A minibinder against a Micromonosporaceae transcriptional repressor

The binder covers a surface made of two helical stretches and the loop between them, on a transcriptional repressor from Micromonosporaceae. Much of this patch is nonpolar, with an arginine and a histidine on the loop and an aspartate on each helix.

The target sequence, which may be one domain of the protein, is: MTRTVTRRETAFDPAARAVWAWTKLDAIGSRHTIARSLVIDILAAVDGHLSVTEIHERVAATRPEINLSTVHRTVTFLVEHGVAHVLPWPGEGRYGLNDHPHHHAVCDTCGSISEIDAETLSTAVSAAEESSGFTLGDAGVALFGRCPACRGETRH

The starting binder, 63 residues long, is: DPIRDIYEKALPEVEEKAGDDPEYVLDFKLLFEYLYPKIKANPGSPALRLQFLMMIDWGVNGN

Backbone model:
């Protein structure tokens, strides 16, 4: 199965993504805390999206005293300040960093998610803006369809 | 060890900045304990070095 996390022209660098996040937070005078640092680094190390439960599992591996409610407040803070976004999901939302403009392909069948670089869709998004009169938003566009695994199952 | 030297020089300034806020100094110390091993494991990463220096700047200058 081919992974199509998308055509970034620069190498994936978790530390650079974390620096981007802290640049945004420092501009608003945010306090550095271990909880914020862990959550940022966890999201920066993943090329995709994680639920609060999944983030907490990774936080607890390093700092078991940090509870789920602290992680939830931390990601809420990151979303409020434009550092992260949340994709809607039955049950738990899934969080990712905003360090680069991107869009999402979401499988209607299994819920898997791929990132699509904003450049890949730039012409289509511009055409959609012109046709609709909308300004399409900073969170990117979500496209719903079938992932390669579910597409193979449907064909048979 | 320039990373530890920077931290050790910053710590008295962070303690002075903290005043009566013991969590401020604790947060700074915990962040060093967290970042230092990551920097030592990847000493060629400019991004990790910058992340550390941003932590130092926050600790000394605050907000």
């Amino acid at each position: 199965m081919t992974r199509t996390v998308t055509r970034r022209e620069t190498a994936f660098d978790p530390a650079a993504r974390a620096v981007w996040a802290w640049t945004k937070l420092d501009a608003i005078g945010s306090r550095h805390t271990i909880a914020r640092s862990l959550v940022i680094d966890i999201l920066a190390a993943v090329d995709g999206h994680l639920s609060v439960t999944e983030i907490h599992e990774r936080v607890a591996a390093t700092r078991p005293e940090i509870n789920l409610s602290t992680v939830h407040r931390t990601v809420t803070f990151l979303v409020e300040h434009g550092v992260a976004h949340v994709l809607p999901w039955p049950g738990e939302g899934r969080y990712g960093l905003n360090d680069h403009p991107h869009h999402h392909a979401v499988c209607d069948t299994c819920g898997s998610i791929s990132e699509i670089d904003a450049e890949t869709l730039s012409t289509a998004v511009s055409a959609a803006e012109e046709s609709s009169g909308f300004t399409l938003g900073d969170a990117g566009v979500a496209l719903f369809g079938r992932c390669p695994a579910c597409r193979g199952e449907t064909r048979h | 060890d320039p990373i530890r030297d920077i931290y050790e020089k910053a710590l008295p300034e962070v303690e002075e900045k903290a005043g009566d806020d013991p969590e401020y100094v604790l947060d700074f110390k915990l962040l060093f304990e967290y970042l230092y091993p990551k920097i030592k494991a990847n000493p060629g990463s400019p991004a990790l070095r910058l992340q550390f220096l941003m932590m130092i700047d926050w600790g000394v200058n605050g907000n």

All the structures here are models, and every effect on binding is computed rather than measured.

At the outset, the binder's second helix lays Leu31 against target His32, Thr33 and Ile34, and Tyr34 against target Ile34, Ser37, Leu38 and Asp41. Its third helix runs from target Ala15 past Trp22 to the loop. Binder Asp21 and Asp27 form salt bridges with target Arg31, as binder Lys38 does with target Asp41. Every mutation is in the binder, and each mutant is compared with the working design, the best one so far.

The first mutation, Ala47 to Gly, leaves the predicted stability of the complex about unchanged. Alanine, on the third helix, rests against target Ala15 and Ala16, whereas glycine only grazes Ala15 and Val19, and binder Gln51 loses its hydrogen bond to target Asp41. The methyl group seems to matter little, but with nothing gained, alanine stays.

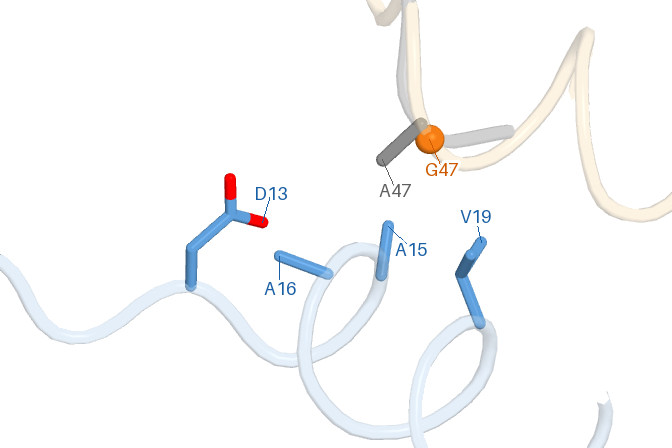
Ala47 to Gly near target Ala15, Ala16 and Val19, with the old side chain in gray, the new in orange and target residues in blue. Dashes in these pictures mark polar contacts in a single prediction; the text counts only contacts that most of the models share.

If Leu50 goes to Lys and Met54 to Arg, the binder is predicted to bind far worse. These third-helix residues cover nonpolar surface, Leu50 at target Val19 and Met54 at Trp22 and Thr23, and the mutant cannot be placed reliably. Burying charge there may be the trouble, although the pair does not tell us which mutation is responsible. Neither is kept.

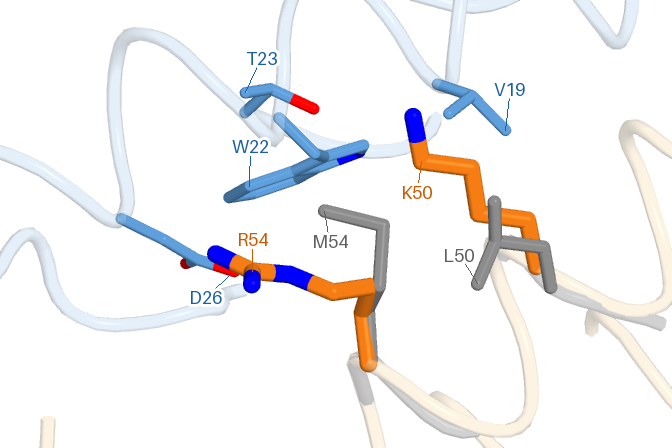
Leu50 to Lys and Met54 to Arg, laid onto the working design's pose beside target Val19, Trp22, Thr23 and Asp26.

With Met54 to Phe, predicted affinity falls sharply. The fit against target Trp22 and Thr23 gives way to an uncertain docking, so hydrophobicity alone is not enough. A rigid ring probably cannot settle where the flexible methionine does.

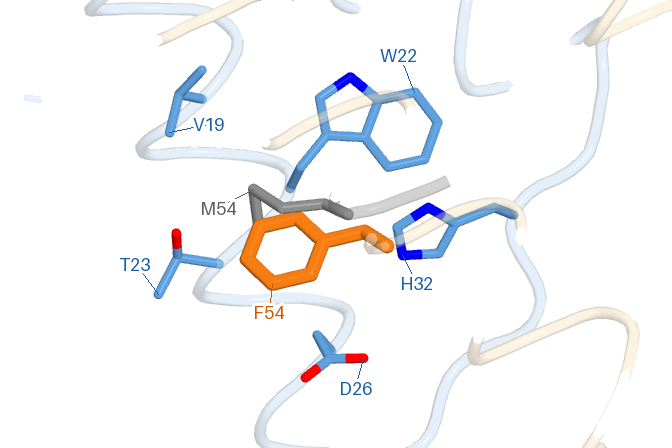
Met54 to Phe beside target Val19, Trp22, Thr23 and His32.

Ala47 to Phe with Leu50 to Tyr leaves the modelled complex about as stable as before. The binder shifts: position 47 moves from target Ala15 and Ala16 to Val19 and Trp22, and position 50 leaves Val19 to hydrogen-bond with Asp26. Binder Asp27 trades its salt bridge to target Arg31 for a bond to the Ile34 backbone, while binder Gln51 lets go of target Asp41. Gains and losses apparently cancel, and the working design stands.

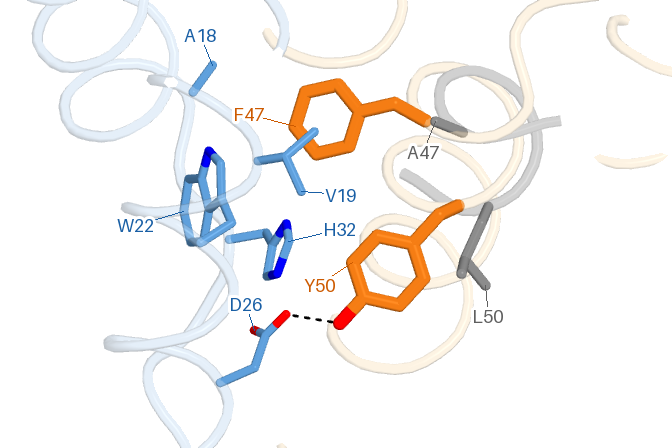
Ala47 to Phe and Leu50 to Tyr near target Val19, Trp22 and Asp26, with the old binder laid onto the new pose.

If Met54 becomes Ser, binding is expected to be far weaker. No dependable arrangement of the complex emerges. Serine is presumably too short and polar to cover target Trp22 and Thr23, which suggests that methionine succeeds by being at once long, pliable and nonpolar.

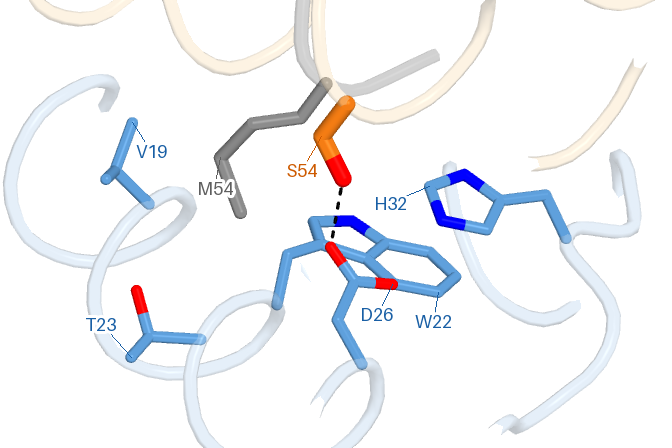
Met54 to Ser beside target Val19, Trp22, Thr23 and His32.

For Trp58 to Tyr, predicted affinity worsens. Either ring, near the end of the third helix, lies against target Arg31 and His32, but in the mutant binder Met54 loses touch with target Thr23. The larger indole may cover the loop better and help seat the helix, and it is retained.

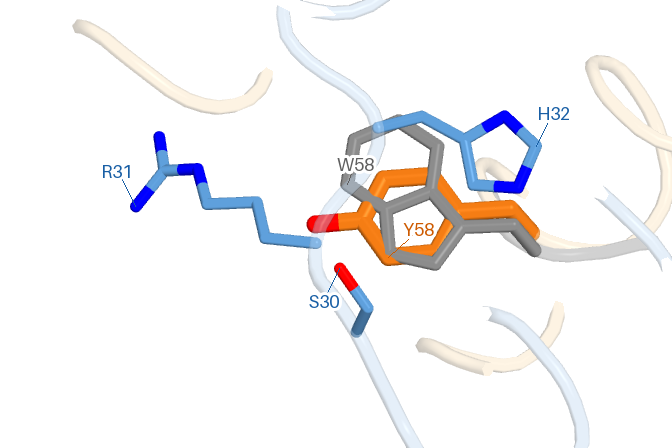
Trp58 to Tyr next to target Ser30, Arg31 and His32.

Leu31 to Tyr is computed to destabilize the complex greatly. Leucine sits against target His32, Thr33 and Ile34, but tyrosine reaches along Ile34, Ser37 and Leu38 to hydrogen-bond with Asp41. That is the territory of binder Tyr34, which loses target Ile34 and Ser37, while binder Asp27 switches from target Arg31 to Arg63. The new hydrogen bond seems poor payment for displacing a well-seated neighbour.

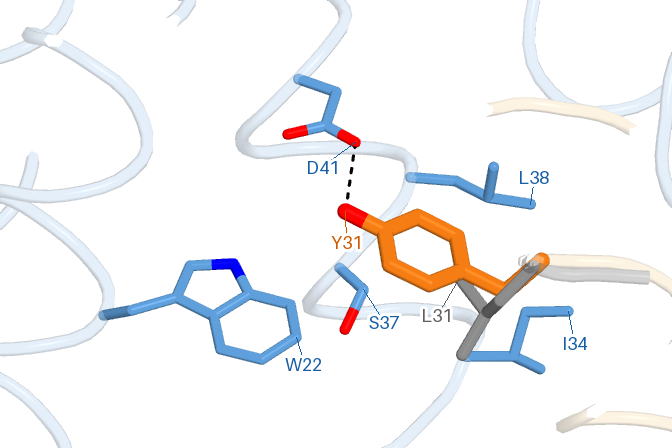
Leu31 to Tyr near target Ile34, Ser37, Leu38 and Asp41, with the old binder laid onto the new pose.

If Glu13 goes to Lys and Gln51 to Arg, the binder is predicted to bind better. Position 13, on the first helix, has no lasting contact with the target in either form. On the third helix, Arg51 replaces glutamine's hydrogen bond to target Asp41 with a salt bridge and also lies against Trp22, a natural use of its long chain and charged tip. Binder Lys38 gives up target Asp41, and binder Asn63 leaves target Gly29. Both mutations enter the working design.

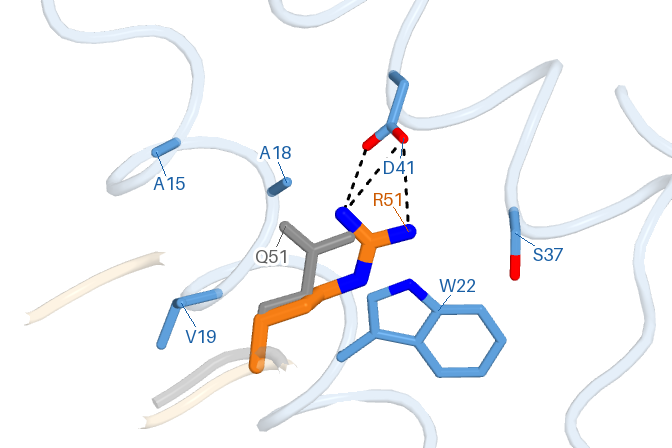
Gln51 to Arg among target Val19, Trp22, Ser37 and Asp41.

Taking Arg51 back to Gln, with Lys13 still present, lowers predicted affinity. The contact with target Trp22 goes, and the salt bridge to Asp41 reverts to a hydrogen bond. Binder Lys38 regains its own bridge to that aspartate, evidently without making up the difference. This isolates a contribution from Arg51, which stays.

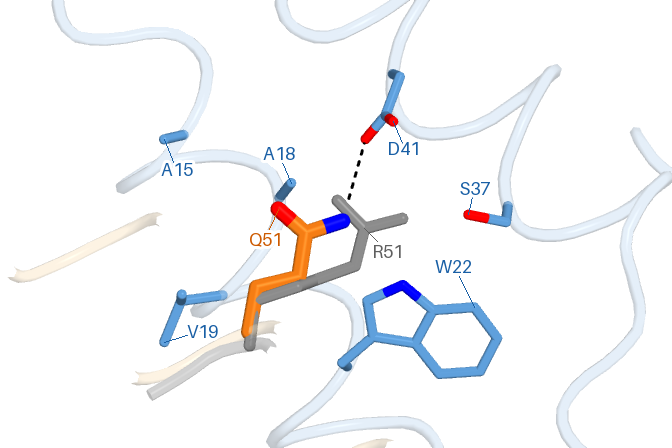
Arg51 to Gln among target Val19, Trp22, Ser37 and Asp41.

Asp27 to Glu stabilizes the modelled complex. On the second helix, aspartate pairs with target Arg31, whereas glutamate lies along Thr33 and hydrogen-bonds to the backbone of Ile34. Binder Leu30 also meets target Ile34, and binder Asn63 returns to target Gly29. The extra methylene probably lets the carboxylate reach a backbone amide at the start of the target helix, a favorable place for negative charge. Glu27 is carried forward.

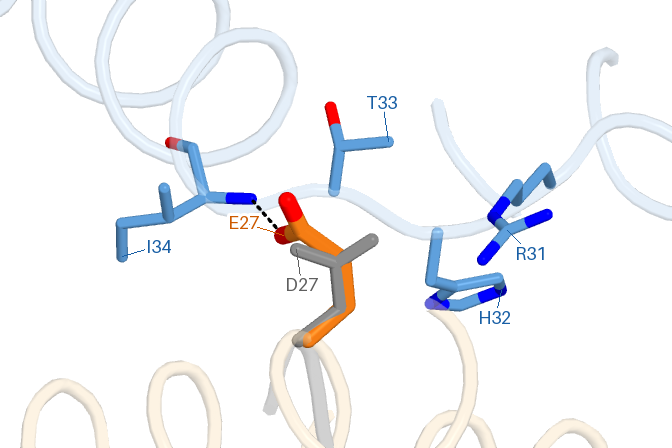
Asp27 to Glu beside target Arg31, His32, Thr33 and Ile34.

If Leu50 alone becomes Lys, binding is expected to improve. Lysine keeps leucine's contact with target Val19, plausibly using its hydrocarbon stem while the charge stays in water. Next door, binder Arg51 exchanges its salt bridge to target Asp41 for hydrogen bonds to His32 and Ser37, which may account for the gain. Lys50 is adopted. The result also points to Arg54 as the problem in the earlier pair, though the background has since changed.

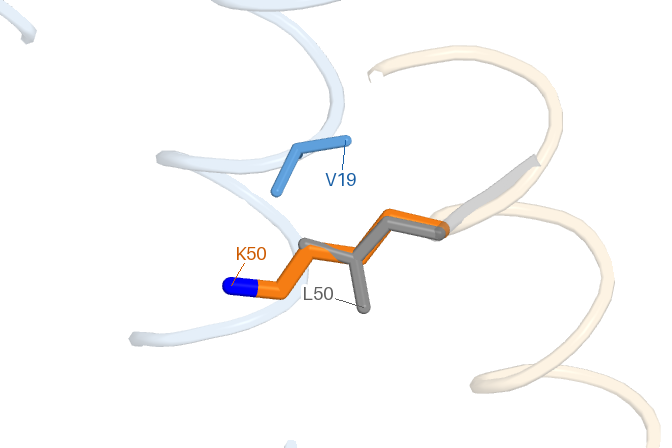
Leu50 to Lys next to target Val19.

With Ala41 to Glu, predicted affinity is about the same. Neither side chain at this second-helix position engages the target steadily, so the added charge probably has little to act on. Alanine remains.

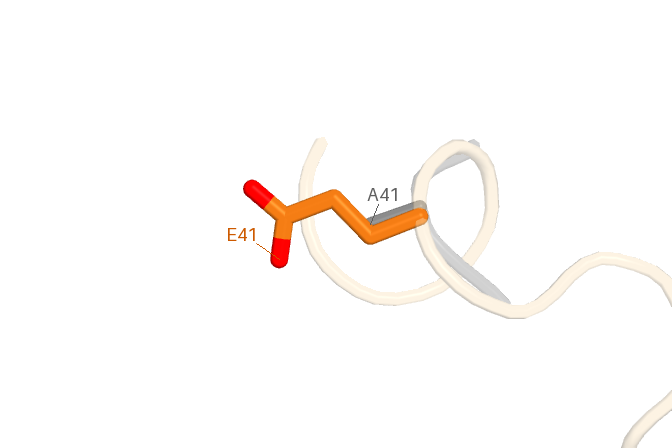
Binder Ala41 to Glu, with no target residue close enough to draw.

Glu27 to Pro strongly destabilizes the predicted complex. The hold on target Thr33 and the Ile34 backbone dwindles to a brush with His32, and binder Asp21 and Tyr24, both against target Arg31 in the working design, come away from it. Proline's side chain cannot accept the hydrogen bond and may distort the helix too.

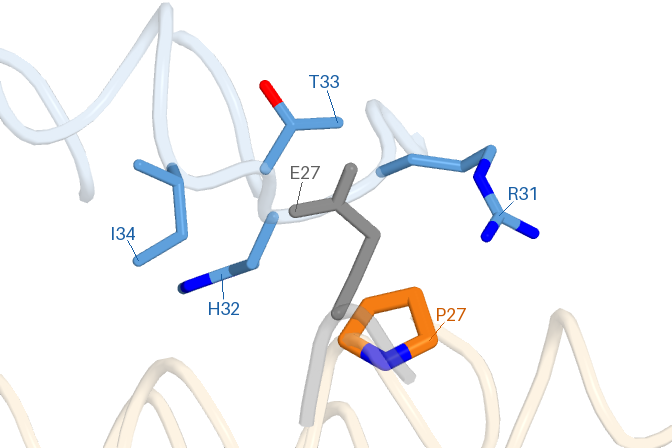
Glu27 to Pro beside target Arg31, His32, Thr33 and Ile34.

If Leu48 is changed to Arg, the binder is predicted to bind about equally well. Leucine on the third helix leans on target Ala15, which arginine hardly reaches. That contact appears to be peripheral, and the mutation is not taken up.

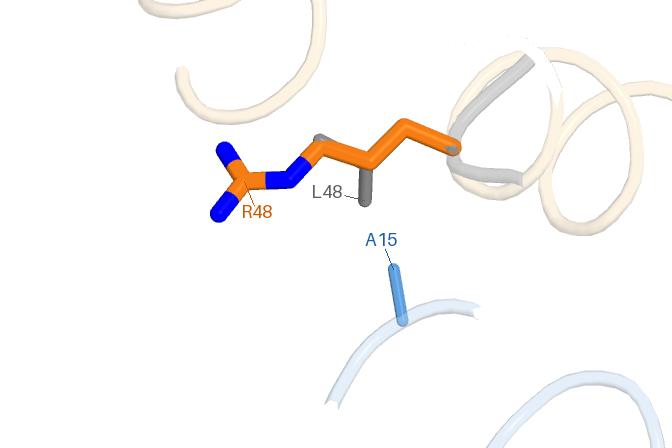
Leu48 to Arg next to target Ala15.

For Glu27 to Ile with Tyr34 to His, computed affinity is much worse. The mutant has no trustworthy pose, so its contacts cannot be read. Isoleucine lacks the carboxylate that binds the target Ile34 backbone, and histidine may be too short to span target Ile34 through Asp41 as tyrosine does. The two effects cannot be separated here.

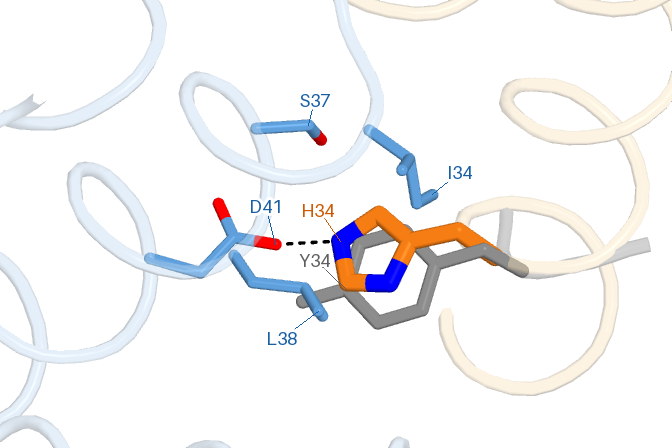
Binder Tyr34 to His beside target Ile34, Ser37, Leu38 and Asp41.

Leu31 to Asp with Trp58 to His is predicted to destabilize the complex severely. Asp31 hydrogen-bonds to target Ser37 but abandons leucine's packing on His32, Thr33 and Ile34. His58 stays against target Arg31 and His32 and adds a bond to the Ser30 backbone, while binder Arg51 returns from target His32 and Ser37 to Asp41. The new polar contacts seem unable to replace nonpolar bulk, though either mutation could dominate.

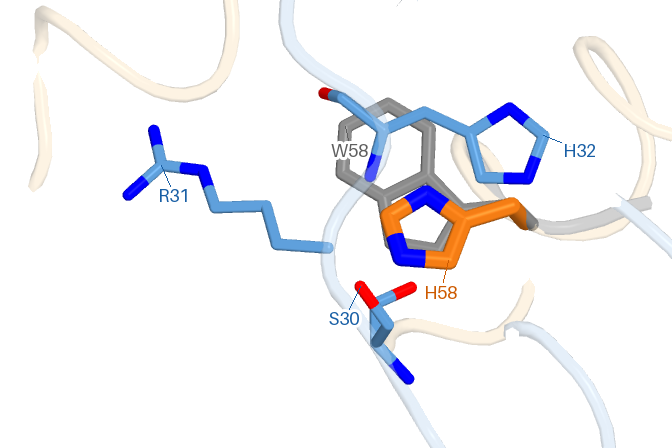
Trp58 to His next to target Ser30, Arg31 and His32.

If Ser45 becomes Leu, binding is expected to stay much the same. This loop serine only skims target Ala15, and leucine finds no steady partner. Binder Tyr24 also leaves target Arg31, at little apparent cost. The working design keeps serine.

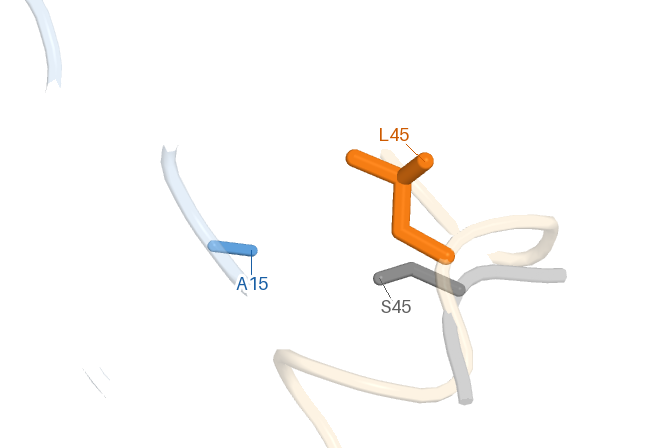
Ser45 to Leu near target Ala15.

With Glu27 to Val, predicted affinity drops steeply. Valine makes only glancing contact with target His32 and Thr33, and the bond to the Ile34 backbone is gone. Binder Leu31 loses target Thr33, and binder Tyr34 loses target Ile34. As with proline, removing the carboxylate seems to loosen the neighbouring packing.

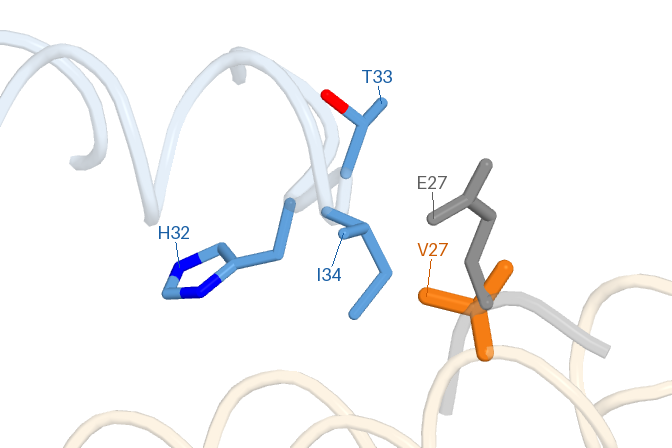
Glu27 to Val beside target His32, Thr33 and Ile34.

The best design overall carries Glu13 to Lys, Asp27 to Glu, Leu50 to Lys and Gln51 to Arg. It is predicted to bind far better than the start, and its interface is modelled with confidence.

Its sequence is: DPIRDIYEKALPKVEEKAGDDPEYVLEFKLLFEYLYPKIKANPGSPALRKRFLMMIDWGVNGN

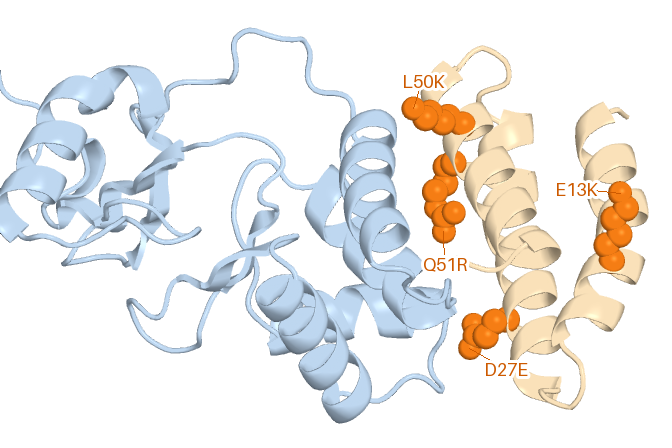
The whole final complex, with the target in pale blue, the binder in pale orange and side chains that differ from the start as orange spheres.

The predictions favor a binder that keeps a closely fitted nonpolar centre: leucine at 31 against target His32 through Ile34, flexible methionine at 54 against Trp22 and Thr23, and tryptophan at 58 against Arg31 and His32. Binder Tyr34, lying along the target helix to Asp41, also looks worth keeping, though it is never changed alone. Around that centre they favor long charged side chains: glutamate at 27 to reach the target Ile34 backbone, arginine at 51 to lie against Trp22 and find polar partners nearby, and lysine at 50 over Val19.

Binder positions 41, 45, 47 and 48 tolerate the changes tried without a predicted gain, and Lys13 has no demonstrated role. What the models disfavor is a ring or a small polar residue at 54, tyrosine at 31, a smaller ring at 58, and proline or valine at 27. Charge at 31 or 54 is probably best avoided too, although that evidence comes only from paired mutations.